Mutations in a nanobody modelled against the gamma subunit of dissimilatory-type sulfite reductase

The starting design, a 118-residue nanobody (VHH), used all three complementarity-determining regions (CDRs) to sit against a largely helical face of the gamma subunit of dissimilatory-type sulfite reductase from Lawsonia intracellularis. All structures and binding effects described here were computed, not measured.

Target sequence: MAEVIYKGKNFEVDEDGFLLNFENWGPEWVDYVKESEGISEVTDAHRKIIEFLQDYYKKNGIAPMVRIISKNTGYKLKEIYEFFPSGPGKGACRMAGLPKPTGCV

Starting nanobody sequence: QVQLVETGGGLVQPGGSLKLSCAASGSISSFNWMGWYRQAPGKQRELVATMYSGGEAESEDSVKGRFTISRDNAKNTVYLQMNSLKPEDTAVYYCNAVRALGGRREYWGQGTQVTVSS

Predicted starting complex, target first:
Amino acid sequence: MAEVIYKGKNFEVDEDGFLLNFENWGPEWVDYVKESEGISEVTDAHRKIIEFLQDYYKKNGIAPMVRIISKNTGYKLKEIYEFFPSGPGKGACRMAGLPKPTGCV
Amino acid sequence: QVQLVETGGGLVQPGGSLKLSCAASGSISSFNWMGWYRQAPGKQRELVATMYSGGEAESEDSVKGRFTISRDNAKNTVYLQMNSLKPEDTAVYYCNAVRALGGRREYWGQGTQVTVSS
């Protein structure tokens, strides 16, 4: 367990930087991940993917594979990797406040 | 500065096979994706295949089922296996890599000629 302090807010994270407590997910966490990823602006495309990830995880108990993200959001794999510089796992799932995904992401 | 060097091009008969290599001067795991493009004389450069950092591979419809992209992270090399080659596959093939973290940067190789002719 580790700690991230961002603009006065404290977040508990796992050893790979994933949020441990989803109840702490919010705009400050999204802003932190945006800055750490070098994303200039969180767009509607980012939000659509984040919302899908959160909804999928809520229903299934696991994070979706990137091809499932692509199928359900309509964005191609290359677009998803463009939107999230560290990719769908470290980038998108982390920004969405999900635990570190297992398997092929 | 990253350098990409393509090898493996040449002359091949229709129906034949070639395997292209793209060696990177640095770790390929740092790229969001690497890919192959091709440019035939008088035509625009077109995407052929993409290898994402997560291990996903895609081939474009024009070559799907015939071309397969793969990688060897230990050798910092990406490959394009080209099977069932057709004269329409004749082109200069270029390796490309994109790194987004720390400011988006795009790298291109010099290209390798593939000629499919009787």

Numbering runs sequentially along each chain rather than by an antibody scheme. In CDR1, Trp33 rested on the target's helical Lys78, Tyr81 and Glu82, while Asn32 hydrogen-bonded to the target backbone. CDR2 covered target Leu77, Lys78 and Tyr81 and extended to Val66 and Arg67. CDR3 reached target Glu37, Glu82 and Pro85. Each round mutated the working design, meaning the best nanobody so far, and was compared with it.

Round 1 introduced p.Trp33Val in CDR1, and predicted binding was weaker. The indole had spanned target Lys78, Tyr81 and Glu82, whereas the valine variant could not be placed reliably. A short, branched side chain probably covered too little of this helix surface.

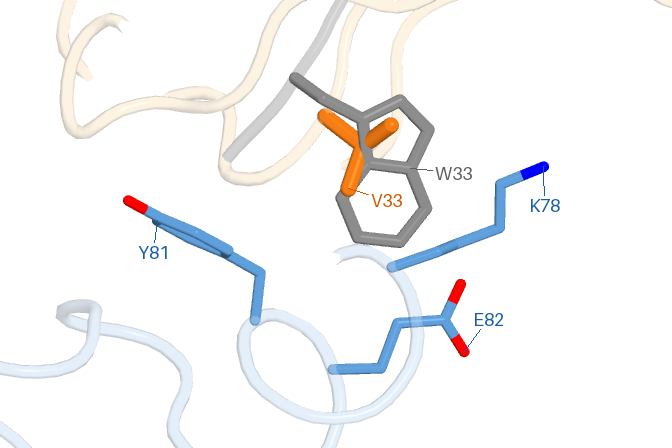
The p.Trp33Val site beside target Lys78, Tyr81 and Glu82, with the old side chain gray, the new one orange and target residues blue. Only one of the repeated predictions is pictured each time, with dashes for its possible hydrogen bonds; the text goes by what most predictions agree on, which may be fewer bonds.

Round 2 combined p.Thr50Trp and p.Glu56Asp in CDR2, and the pair scored below the working design. Thr50 had packed against and hydrogen-bonded to target Lys78; Glu56 had lain on target Val66 and Leu77 and hydrogen-bonded to Tyr81. No dependable binding mode emerged. Crowding by tryptophan or the shorter reach of aspartate could have been responsible.

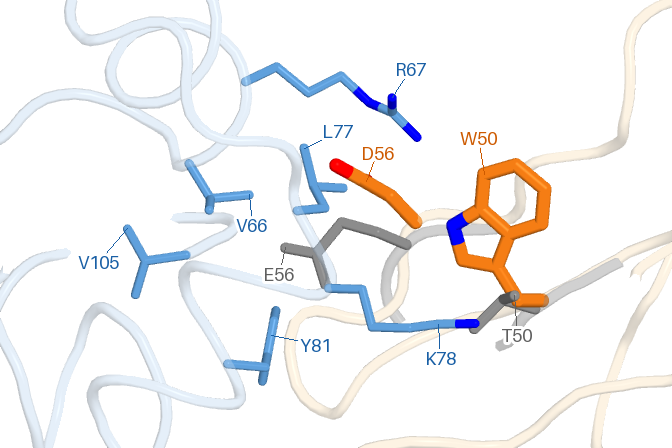
The p.Thr50Trp and p.Glu56Asp variant laid onto the earlier pose, near target Val66, Leu77, Lys78 and Tyr81.

In round 3, p.Glu58Asp in CDR2 left predicted binding essentially unchanged. Aspartate preserved the salt bridge to target Arg67 but gave up the glutamate's contact with Leu77, suggesting that this packing contributed little. The working design kept Glu58.

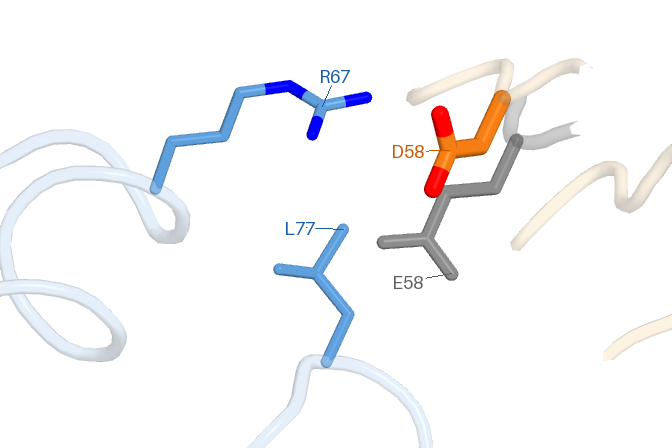
Close-up of p.Glu58Asp with target Arg67 and Leu77.

With p.Arg104His in CDR3, round 4 produced a poorer predicted binder. Arginine had formed a salt bridge with target Glu82, and the histidine variant's position on the target was uncertain. Being shorter and mostly uncharged at neutral pH, histidine was probably unable to replace that pairing.

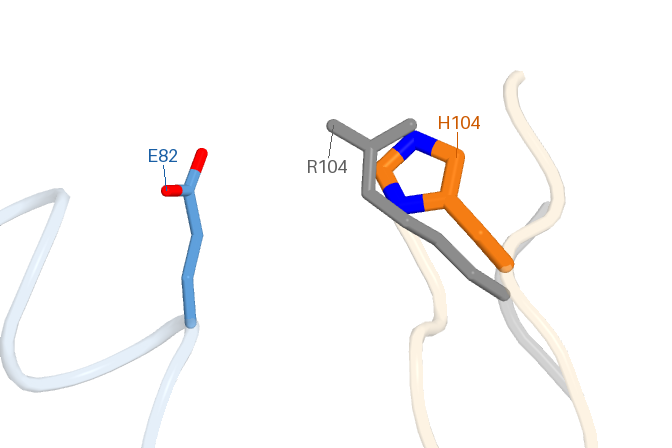
Close-up of p.Arg104His with target Glu82.

Round 5 tested p.Glu58Gln, and the modelled interaction got weaker. Glutamine retained the length of glutamate but not the charge that paired with target Arg67, and no reliable complex was obtained. Together with the tolerated aspartate, this suggested that charge mattered more than length here, at least in this design.

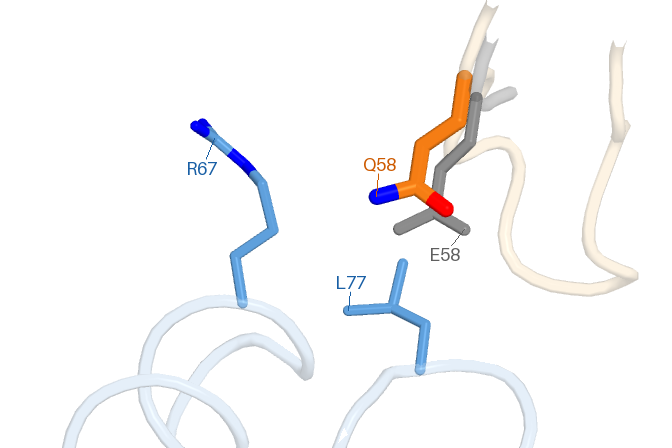
Close-up of p.Glu58Gln with target Arg67 and Leu77.

Round 6 paired p.Trp33Tyr in CDR1 with p.Gly102Arg in CDR3 and gave a better predicted binder. Tyr33 still rested on target Lys78 and Glu82, losing the Tyr81 contact but adding a hydrogen bond to Glu82. Where glycine had made no lasting contact, Arg102 hydrogen-bonded to the backbone of target Ser36. Nanobody Thr50 stopped packing against Lys78. Either new polar contact could have helped, and both mutations entered the working design.

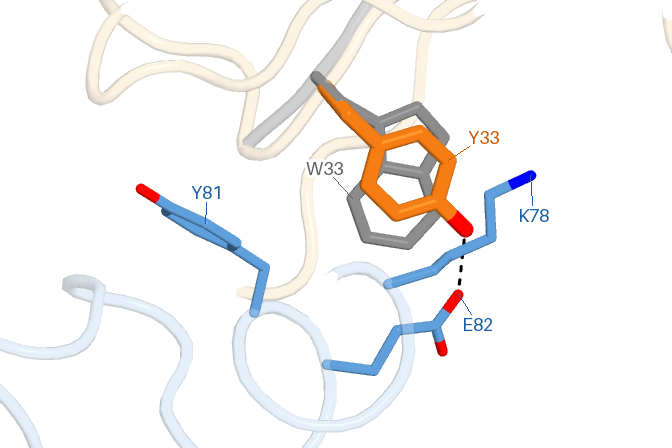
Close-up of p.Trp33Tyr with target Lys78, Tyr81 and Glu82.

In round 7, p.Asn32Tyr in CDR1 made predicted binding much weaker. Asparagine had hydrogen-bonded to the backbone of target Tyr81 and Pro85, and the tyrosine variant had no well-defined placement. A position so close to the target's main chain may have lacked room for a ring.

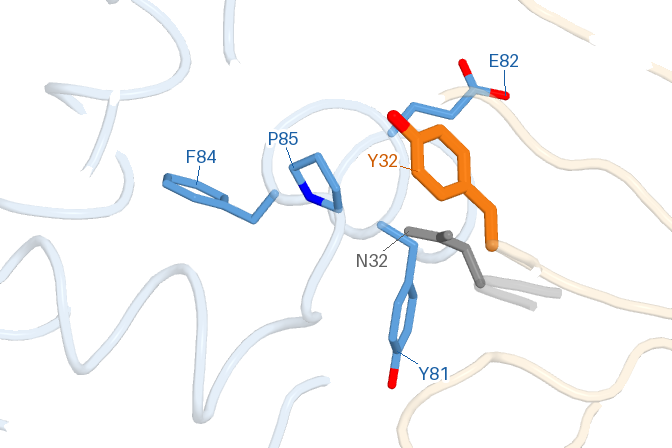
Close-up of p.Asn32Tyr with target Tyr81, Glu82, Phe84 and Pro85.

The round 8 variant, carrying p.Asn32Ser and p.Tyr52Trp, scored far below the working design. Besides shortening the backbone-binding asparagine, it enlarged CDR2's Tyr52, which had nestled against target Leu77, Lys78 and Tyr81 and hydrogen-bonded to the Lys78 backbone. The resulting complex was too uncertain to interpret, and this round alone could not separate the mutations.

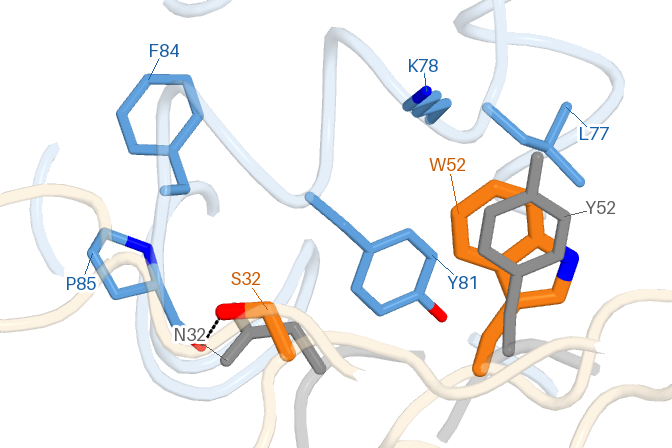
Close-up of p.Asn32Ser and p.Tyr52Trp with target Leu77, Lys78, Tyr81 and Pro85.

Round 9 made p.Arg104Tyr, and the modelled interaction became much weaker. Arg104 had both leaned on target Glu82 and formed a salt bridge with it; with tyrosine, no trustworthy arrangement was found. As with histidine, losing a long, positively charged side chain was the likely cause.

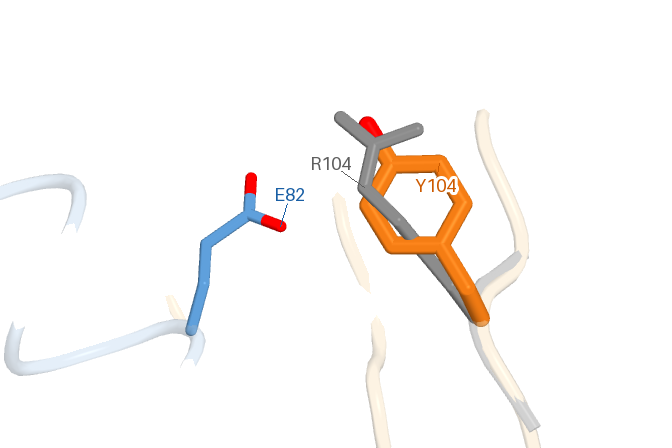
The p.Arg104Tyr variant laid onto the earlier pose, beside target Glu82.

In round 10, p.Tyr52Arg and p.Glu56Ile together yielded a far poorer predicted binder. The first removed the ring lying against target Leu77, Lys78 and Tyr81 and put a positive charge near that lysine. The second removed a glutamate that, in this working design, contacted target Val66, Arg67 and Leu77 and formed a salt bridge with Arg67. The variant could not be positioned with confidence, and either change might explain the drop.

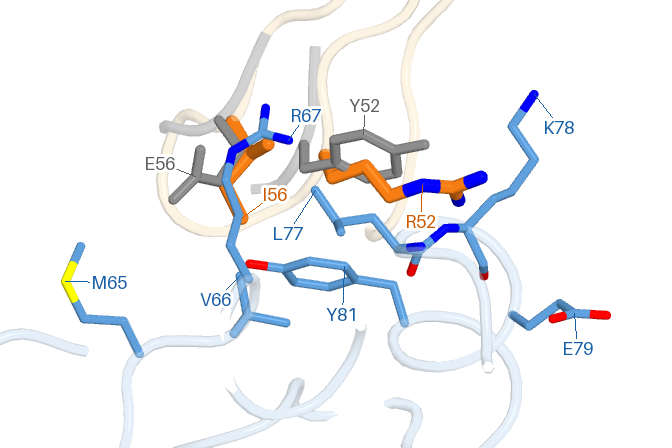
The p.Tyr52Arg and p.Glu56Ile variant laid onto the earlier pose, near target Val66, Arg67, Leu77, Lys78 and Tyr81.

Predicted binding after p.Tyr33Asp, in round 11, was much weaker. Tyrosine had covered target Lys78 and Glu82 and hydrogen-bonded to the latter, while the aspartate variant lacked a credible binding mode. Like valine, aspartate probably offered too little surface, and its charge may also have repelled Glu82.

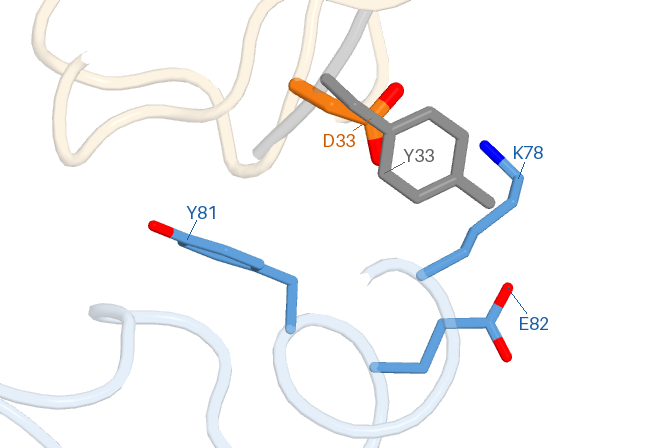
Close-up of p.Tyr33Asp with target Lys78, Tyr81 and Glu82.

Round 12 applied p.Asn32Ser alone, and it scored above the working design. Serine kept the hydrogen bond to the backbone of target Pro85 and lost the one to Tyr81. The contacts did not explain the gain, although a smaller side chain may have fitted more easily. The mutation was carried forward, and the result pointed to p.Tyr52Trp as the liability in round 8.

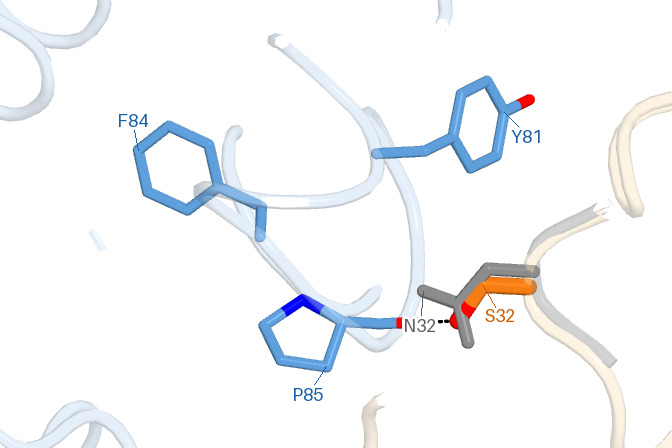
Close-up of p.Asn32Ser with target Tyr81, Phe84 and Pro85.

With p.Ala100Val in CDR3, the modelled interaction got stronger in round 13. Alanine had touched only Pro85, in a target loop, whereas valine also reached Glu82. Its extra methyl groups plausibly filled space between the two, outweighing the loss of nanobody Ser32's hydrogen bond to Pro85. Val100 joined the working design.

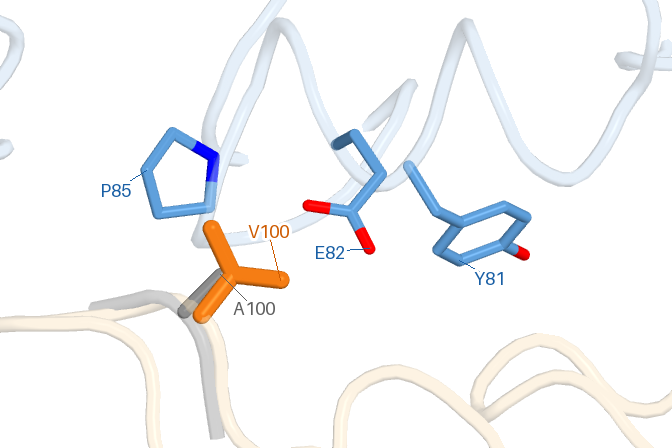
Close-up of p.Ala100Val with target Tyr81, Glu82 and Pro85.

Round 14 brought together p.Tyr33Arg and p.Ala57Ser, which scored far below the working design. The Tyr33 ring had lain across target Lys78 and Glu82, and CDR2's Ala57 had hydrogen-bonded through its backbone to target Arg67. The variant's placement was unresolved. Because serine retains that backbone group, losing the ring seemed the likelier cause, though neither mutation was tested alone.

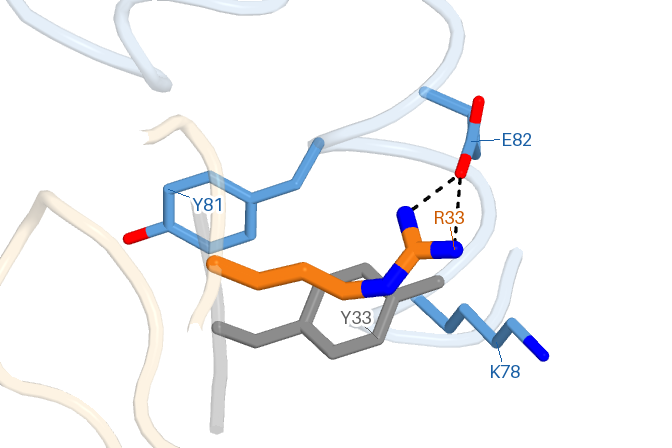
Close-up of p.Tyr33Arg with target Lys78, Tyr81 and Glu82.

In round 15, p.Leu101Gly in CDR3 gave stronger predicted binding. Leucine had pressed against target Glu37 and Pro85, while glycine only grazed these and Gly38. Elsewhere, nanobody Ser32 regained its hydrogen bond to Pro85, Tyr33 packed against target Tyr81, and Arg102 gained a hydrogen bond to the target's Glu35 backbone. In CDR2, Glu56 lost contact with target Val66, and Ala57 and Glu58 lost their bonds to Arg67. Removing bulk or adding flexibility may have let CDR1 and CDR3 settle more favorably. Gly101 was retained.

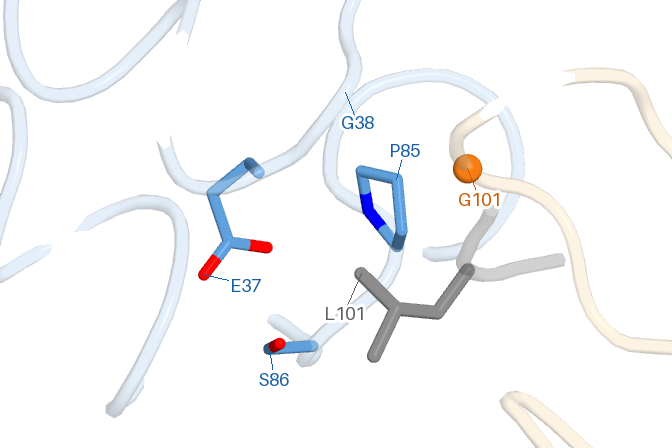
Close-up of p.Leu101Gly with target Glu37, Gly38, Pro85 and Ser86.

Round 16 introduced p.Arg102Thr, and the variant was a poorer predicted binder. Arginine had hydrogen-bonded to the backbone of target Glu35 and Ser36, packed against Gly38 and made a main-chain hydrogen bond with it. Threonine kept the Gly38 contacts and added a hydrogen bond there, but no longer reached Glu35 or Ser36. Nanobody Tyr33 lost its packing on target Tyr81 and Thr50 its hydrogen bond to Lys78, although Glu56 regained Val66. These losses at the central helix may have contributed to the decline.

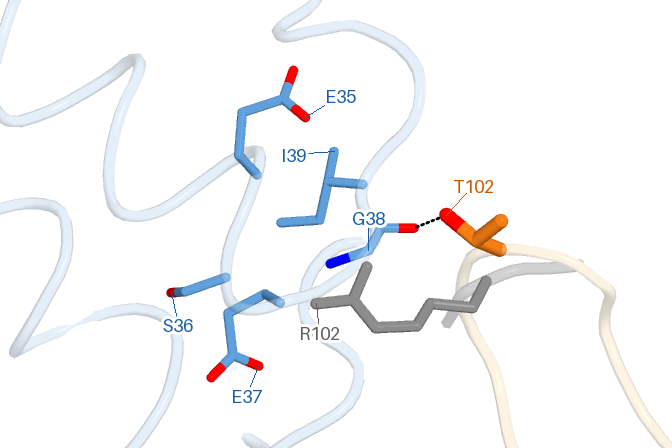
Close-up of p.Arg102Thr with target Glu35, Ser36, Glu37 and Gly38.

In round 17, p.Ser53Ala in CDR2 with p.Arg102Ser scored about level with the working design. Ser53 had brushed target Tyr81 and Ser86, and alanine brushed only Tyr81. Ser102 retained just the main-chain hydrogen bond with target Gly38, and nanobody Tyr52 lost its bond to the Lys78 backbone. The contacts did not account for the even result: either arginine's reach was dispensable or Ala53 compensated. Neither mutation was kept.

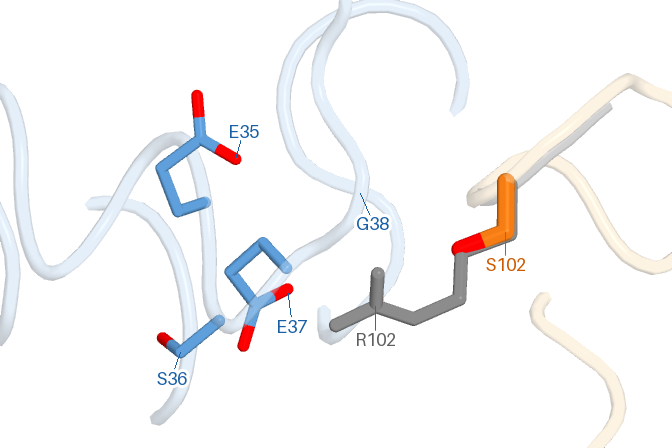
Close-up of p.Arg102Ser with target Glu35, Ser36, Glu37 and Gly38.

Round 18 tested p.Tyr52Glu, and predicted binding was far weaker. The ring against target Leu77, Lys78 and Tyr81 was gone, along with the hydroxyl suited to bonding the Lys78 backbone, and no convincing complex formed in the model. Given the tryptophan and arginine variants, this site appeared to require tyrosine's particular shape and hydroxyl.

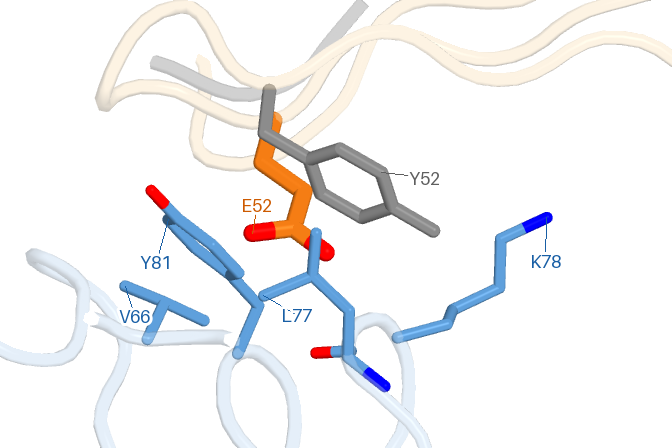
The p.Tyr52Glu variant laid onto the earlier pose, near target Val66, Leu77, Lys78 and Tyr81.

The best design overall came from round 15 and carried p.Asn32Ser, p.Trp33Tyr, p.Ala100Val, p.Leu101Gly and p.Gly102Arg. It was a far better predicted binder than the starting design, and its interface was modelled with confidence.

Final nanobody sequence: QVQLVETGGGLVQPGGSLKLSCAASGSISSFSYMGWYRQAPGKQRELVATMYSGGEAESEDSVKGRFTISRDNAKNTVYLQMNSLKPEDTAVYYCNAVRVGRGRREYWGQGTQVTVSS

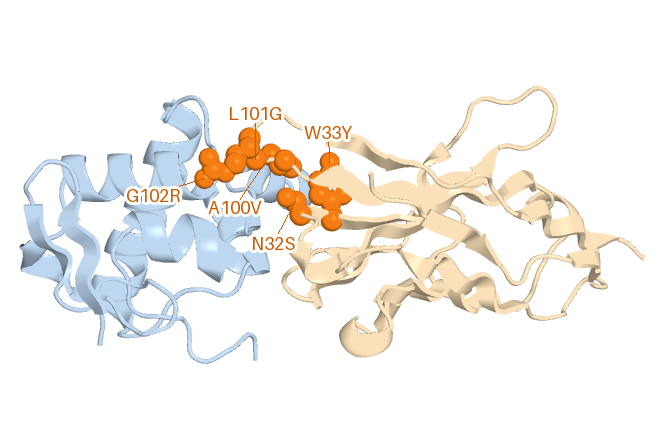
The whole final complex, with the target pale blue, the nanobody pale orange and side chains that differ from the start as orange spheres.

Overall, the predictions favored a binder centered on the target's Leu77, Lys78, Tyr81 and Glu82 and the nearby Pro85. On the nanobody, they favored an aromatic ring at 33, tyrosine at 52, and arginine at 104 to pair with target Glu82. Thr50, the Gly54 backbone and Glu56 supplied hydrogen bonds to target Lys78 and Tyr81, though their individual contributions were not isolated. Around target Pro85, the preferred residues were a small polar serine at 32, a compact hydrophobic valine at 100 and glycine at 101. Arginine at 102 reached the target backbone at Glu35, Ser36 and Gly38 and scored above threonine, although serine matched it when accompanied by Ala53.

The predictions disfavored small or charged replacements at 33, a bulky ring at 32, every tested substitute for Tyr52, and loss of the positive charge at 104. An acid at 58 was preferred to glutamine in the starting design, but its salt bridge to target Arg67 was absent from the final model, suggesting that this edge of the interface was less important than the central helix.